# Substitutions in a nanobody against a PepSY domain protein

Our target was a PepSY domain-containing protein from Alphaproteobacteria.

Target sequence: MKKTLLAAIMMLAAVPAFAEPSCNPGAELTPIWQSIKTFEDEGGEVMSFKINGGGCYEIYGKVDGANMEVFFDPNTGEELDRIEA

Starting nanobody, numbered sequentially along its chain: QVQLQESGGGLVQAGGSLRLSCAASGSKSKLSIMGWYRQAPGKQRELLASISIARITNYADSVKDRFTISRDNAKNTVYLQINSLKPEDTAVYYCNSALLRRYGPPLQYWGQGTQVTVSS

Every structure and outcome you will meet here was predicted by a model, and none was measured.

## 1. Binder position 30

Changing lysine 30 to glycine in CDR1 was expected to lower affinity. The lysine had formed salt bridges with the target's Glu42 and Glu79, while lying against its like-charged Arg82. Glycine made no lasting contact. Nothing else paired with those glutamates, which may explain the loss, and we kept the starting design.

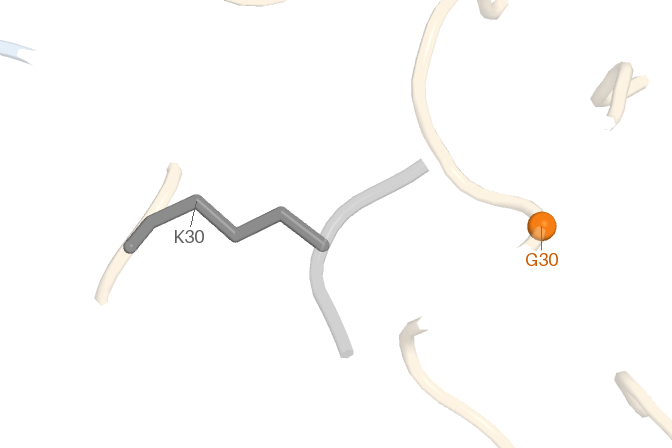
Lysine 30 to glycine, old binder overlaid on the new pose, with old side chains gray, new ones orange and target residues blue, though none is near enough to appear here. The close-ups each come from a single predicted structure, whose polar contacts are dashed; the text counts only contacts that most of the models share.

## 2. Binder positions 53 and 102

Together, isoleucine 53 to asparagine and arginine 102 to tyrosine made the predicted binding far weaker. In CDR2, Ile53 had rested along the target strand from Glu79 to Arg82. In CDR3, Arg102 had formed salt bridges with the target's Glu20 and Glu69, touched Ile83 and hydrogen-bonded backbone to backbone with Glu84. The candidate could not be placed reliably, and either substitution might have been responsible.

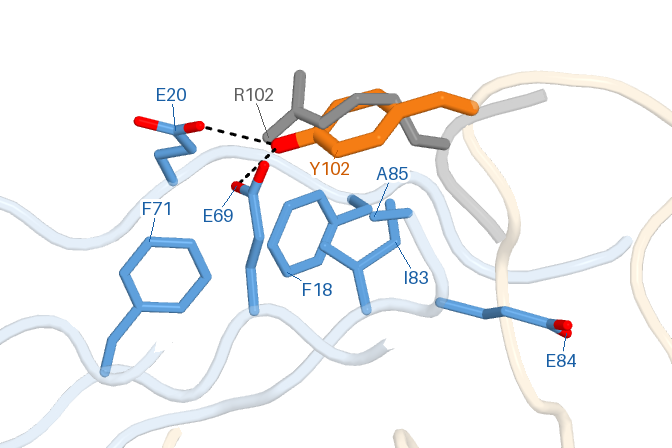
Arginine 102 to tyrosine, with target residues including Glu20, Glu69 and Ile83.

## 3. Binder positions 100 and 102

Next came leucine 100 to isoleucine with arginine 102 to tyrosine, and this candidate was predicted to bind far more weakly. Leu100, in CDR3, had nestled against the target's Phe18 and Ile83 and shared a backbone hydrogen bond with Glu84. Again the pose was uncertain. Suspicion fell on the recurring tyrosine, which lacks arginine's positive charge.

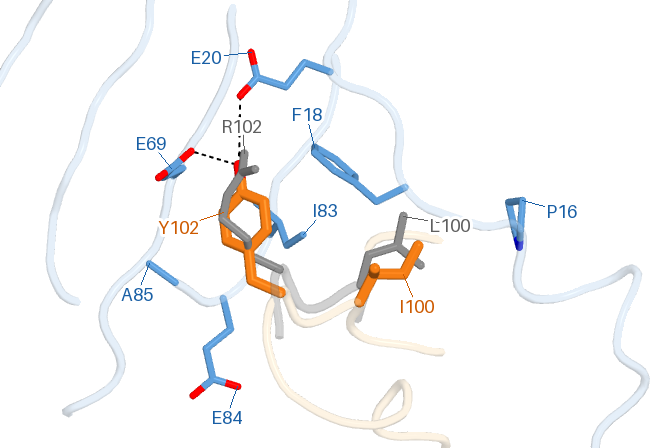
Leucine 100 to isoleucine and arginine 102 to tyrosine, with target Phe18, Glu20, Glu69 and Ile83.

## 4. Binder position 103

With tyrosine 103 to asparagine, predicted binding stayed about level. Both side chains only grazed the target's Ala85, so the ring at this CDR3 position apparently contributed little. We kept the tyrosine.

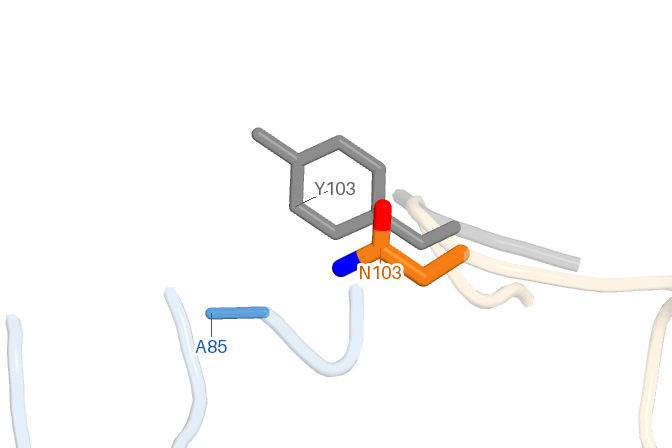
Tyrosine 103 to asparagine, beside target Ala85.

## 5. Binder positions 30 and 99

Carrying lysine 30 to proline and leucine 99 to arginine, the binder was predicted to bind much like the best design so far. Pro30 still touched the target's Arg82 but lacked the lysine's salt bridges. In CDR3, Leu99 had leaned on Arg82, whereas Arg99 formed a salt bridge with the target's Glu84. A gain may have offset a loss, and neither substitution went forward.

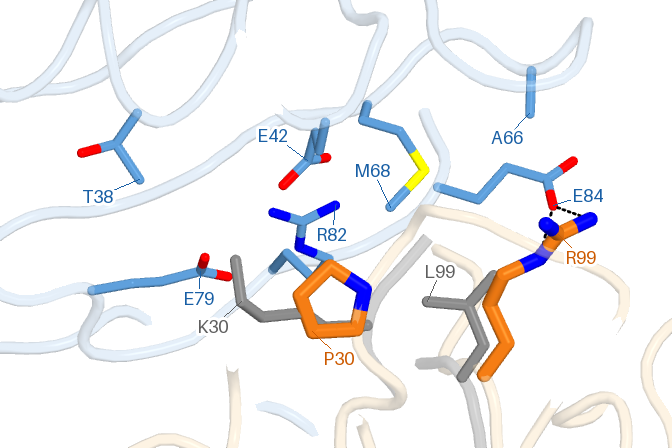
Lysine 30 to proline and leucine 99 to arginine, with target Glu42, Glu79, Arg82 and Glu84.

## 6. Binder positions 96 and 102

Asparagine 96 to isoleucine plus arginine 102 to asparagine was expected to lower affinity sharply. Asn96, in CDR3, had skimmed the target's Ala13, while Ile96 met Met11. Asn102 hydrogen-bonded to the target's Glu69, but a neutral amide cannot form salt bridges. The pose shifted, and contacts with target Val15 and Pro16 fell away.

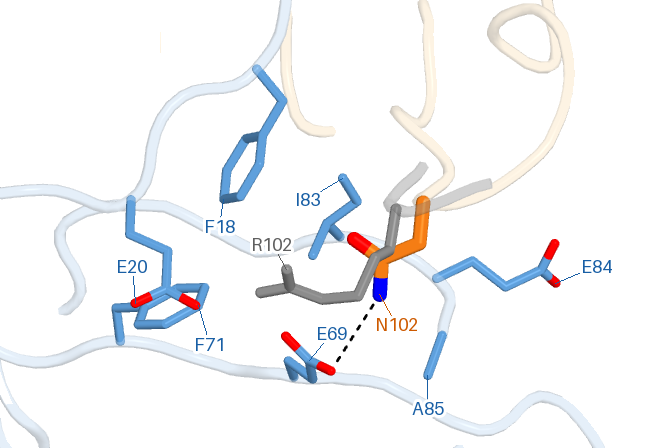
Arginine 102 to asparagine, with target Glu20, Glu69, Ile83 and Ala85.

## 7. Binder positions 32 and 102

Serine 32 to proline with arginine 102 to leucine left the binder far less potent in the prediction. Ser32, in CDR1, had hydrogen-bonded to the backbone of the target's Arg82. Proline cannot donate such a bond, and leucine offers glutamates no charge. With no dependable pose, these remained only plausible explanations.

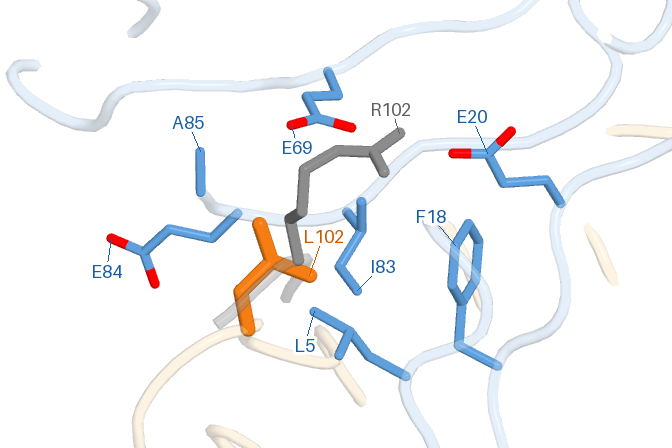
Arginine 102 to leucine, with target Phe18, Glu20, Glu69 and Ile83.

## 8. Binder positions 99 and 102

We then evaluated leucine 99 to phenylalanine with arginine 102 to lysine, and the modelled binding was weaker. Phe99 lay against the target's Met68 and Glu84 instead of Arg82. Lys102 kept the salt bridge to Glu69 but missed Glu20, and CDR1 lost its hydrogen bonds to the target's Asp64. Arginine's broad guanidinium group may span the glutamates better, though the phenylalanine could also have mattered.

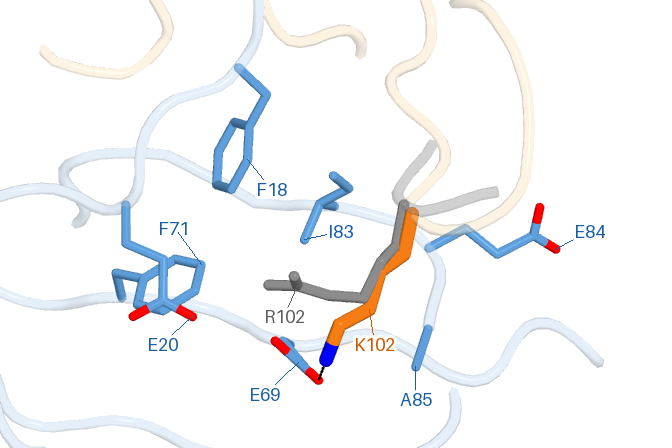
Arginine 102 to lysine, with target Glu20, Glu69 and Glu84.

## 9. Binder positions 33 and 100

For isoleucine 33 to leucine with leucine 100 to methionine, predicted binding hardly moved. Leu33, in CDR1, preserved the contact with the target's Pro16, and Met100 preserved those with Phe18, Ile83 and Glu84. These nonpolar spots seemed to tolerate similar hydrophobic side chains. The starting design stayed.

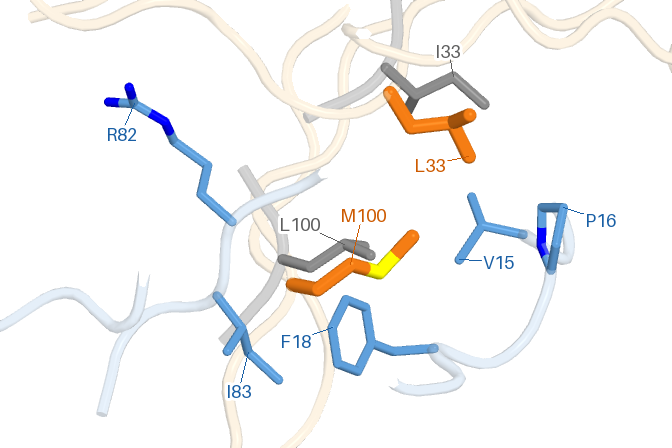
Isoleucine 33 to leucine and leucine 100 to methionine, with target Pro16, Phe18 and Ile83.

## 10. Binder positions 29 and 98

Bearing serine 29 to glycine and alanine 98 to serine, the candidate was predicted to bind worse. Ser29, in CDR1, had touched the target's Val63 and hydrogen-bonded to Arg82, both of which glycine merely brushed. In CDR3, the polar Ser98 lost alanine's contact with target Val15. Hydrogen bonds to target Asp64 also vanished, so the cost may have been shared.

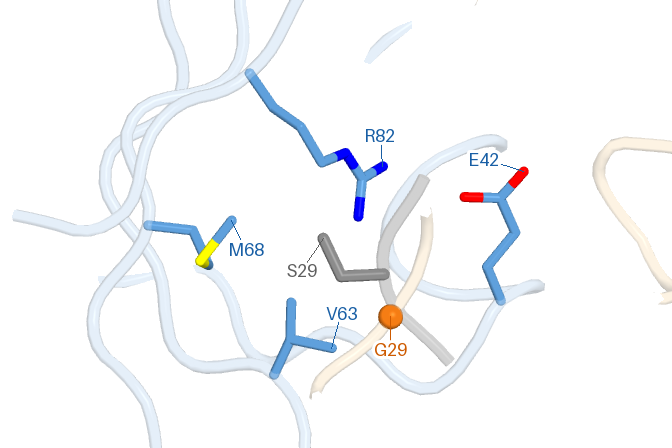
Serine 29 to glycine, with target Val63, Met68 and Arg82.

## 11. Binder positions 30 and 102

Lysine 30 to tryptophan alongside arginine 102 to histidine was expected to reduce affinity. Trp30 found no stable partner. His102, shorter than arginine and usually neutral, offered the target's Glu69 a hydrogen bond. The salt bridges from both positions were gone, which probably contributed.

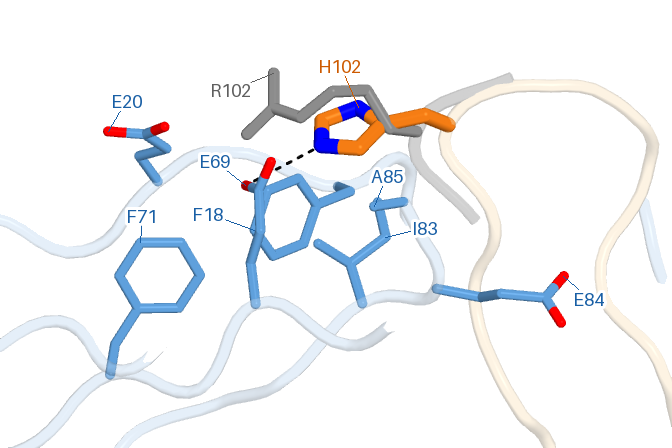
Arginine 102 to histidine, with target Glu20, Glu69 and Ile83.

## 12. Binder positions 102 and 106

Arginine 102 to serine with proline 106 to tyrosine rendered the modelled binder much less potent. Pro106, in CDR3, had sat against the target's Val15, and serine is too short and uncharged to mimic arginine. The model settled on no trustworthy pose, so we could not separate the effects.

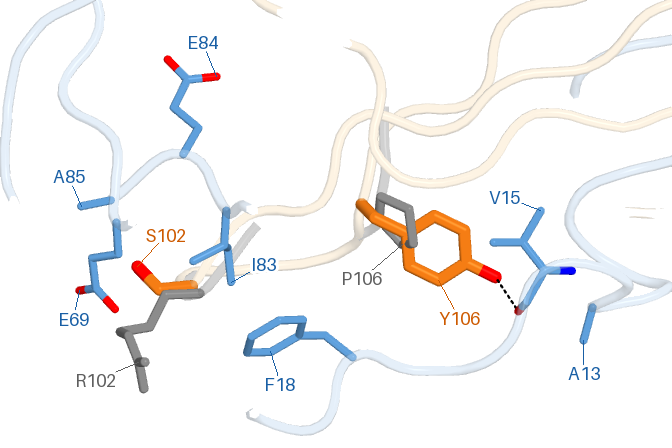
Arginine 102 to serine and proline 106 to tyrosine, with target Val15, Glu69 and Ile83.

## 13. Binder position 99

We evaluated leucine 99 to arginine alone, and it was predicted to bind more strongly than the best design so far. Leucine's contact with the target's Arg82 disappeared, and arginine only just reached Glu84. The binder's Ser32 switched its hydrogen bond from the target's Arg82 backbone to Asp81. These contacts did not clearly explain the gain, although positive charge may suit this acidic neighborhood. We carried Arg99 forward.

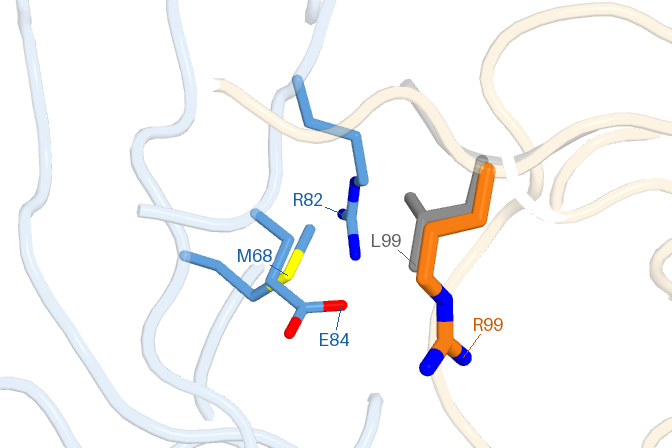
Leucine 99 to arginine, with target Met68, Arg82 and Glu84.

## 14. Binder positions 33 and 52

On that new background, isoleucine 33 to valine with serine 52 to threonine left predicted binding about the same. The shorter Val33 lost touch with the target's Pro16, suggesting that this contact mattered little. Position 52, in CDR2, engaged the target neither before nor after. We kept neither substitution.

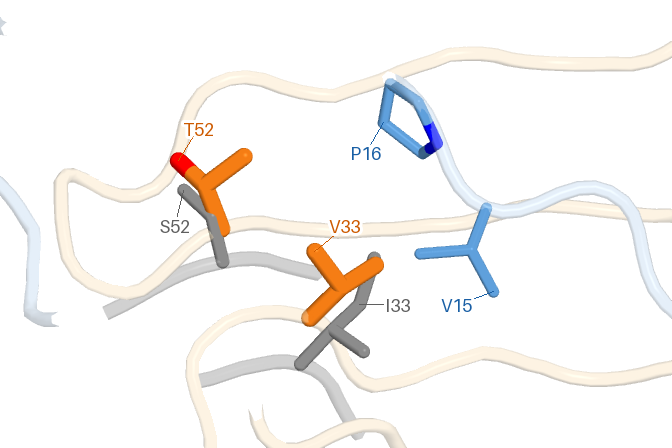
Isoleucine 33 to valine and serine 52 to threonine, with target Val15 and Pro16.

## 15. Binder positions 27 and 99

Carrying serine 27 to proline and arginine 99 to phenylalanine, the binder was expected to bind far worse. In CDR1, Pro27 touched the target's Asp64 but could not supply serine's hydrogen bond. Phe99 again lay against target Met68 and Glu84, without a charge to complement the glutamate. Either loss of polar character could have hurt.

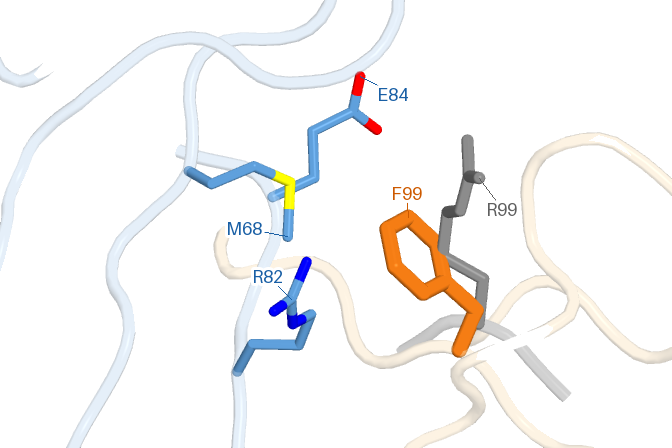
Arginine 99 to phenylalanine, with target Met68, Arg82 and Glu84.

## 16. Binder position 29

Serine 29 to tryptophan was expected to cut affinity steeply. The ring still touched the target's Val63, but made no hydrogen bond to Arg82, and the binder's Ser27 lost its bond to target Asp64. This spot seemed to prefer a compact polar side chain.

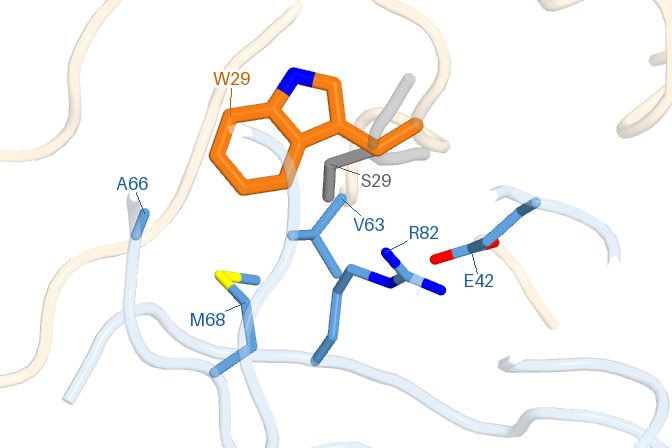
Serine 29 to tryptophan, with target Val63, Met68 and Arg82.

## 17. Binder positions 28 and 100

Lysine 28 to arginine with leucine 100 to phenylalanine made the binder more potent in the prediction. In CDR1, Arg28 kept lysine's backbone hydrogen bond to the target's Asp64 but no longer lay against it. Phe100 retained leucine's contacts and also reached target Val15, Pro16 and Ala17. The ring plausibly covered this hydrophobic patch more fully, though neither substitution was tested alone. Both went forward.

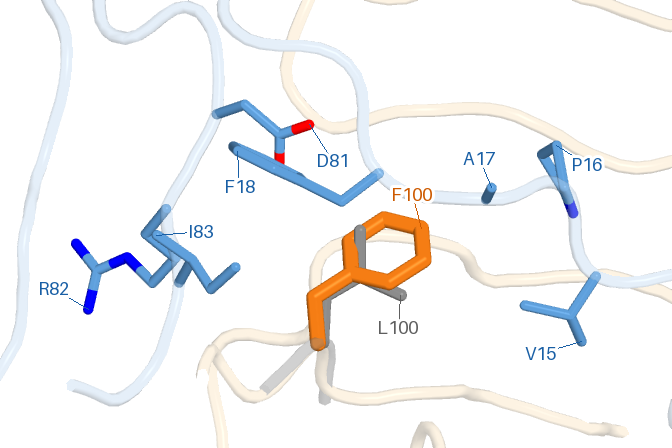
Leucine 100 to phenylalanine, with target Val15, Pro16, Ala17, Phe18 and Ile83.

## 18. Binder positions 29 and 30

We evaluated serine 29 to asparagine with lysine 30 to aspartate, and the candidate was predicted to bind more strongly than the best design so far. Ser29 had by now lost steady contact, whereas Asn29 hydrogen-bonded to the target's Val63 backbone and Arg82, and nestled against Val63 and Met68.

Asp30 made no lasting contact, giving up lysine's salt bridge to target Glu42 but also removing a positive charge beside Arg82. Notice that the binder's Arg28 now paired with Glu42 and Glu79, perhaps making the lysine dispensable. We kept both substitutions, without knowing which mattered more.

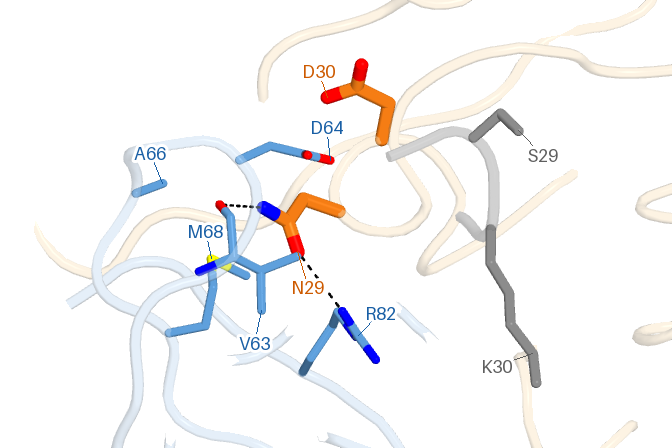
Serine 29 to asparagine and lysine 30 to aspartate, old binder overlaid on the new pose, with target Val63, Met68 and Arg82.

## What this target wants

That candidate was the best overall. It carried Arg28, Asn29, Asp30, Arg99 and Phe100, had a confidently modelled interface, and was predicted to bind far better than the starting nanobody.

Final sequence: QVQLQESGGGLVQAGGSLRLSCAASGSRNDLSIMGWYRQAPGKQRELLASISIARITNYADSVKDRFTISRDNAKNTVYLQINSLKPEDTAVYYCNSARFRRYGPPLQYWGQGTQVTVSS

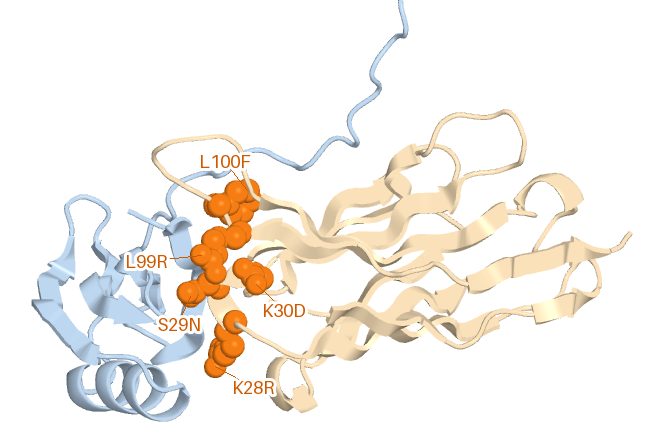
The final complex, target pale blue and binder pale orange, with side chains that differ from the start as orange spheres.

So what should you take away? In CDR3, the predictions favored arginine at 102, between the target's Glu20 and Glu69. Every candidate that replaced it fared worse, though each carried another substitution too. They favored arginine at 99 as well, which ended in a salt bridge with target Glu84, and a hydrophobic residue at 100 against Phe18 and Ile83, with phenylalanine in the best design. The backbones of binder residues 100 and 102 held on to that of Glu84.

In CDR1, the predictions favored a compact hydrogen-bonding residue at 29 and a positive charge facing the target's Glu42 and Glu79, supplied from either 30 or 28. The best design also retained Ser27, Ser32 and CDR2's Ile53, whose replacements appeared only in much weaker pairs. Binder positions 33, 52 and 103 tolerated the changes tried.

The predictions argued against giving up Arg102, putting tryptophan at 29, or leaving Glu42 and Glu79 without a partner. Less firmly, they also disfavored glycine at 29 and phenylalanine at 99.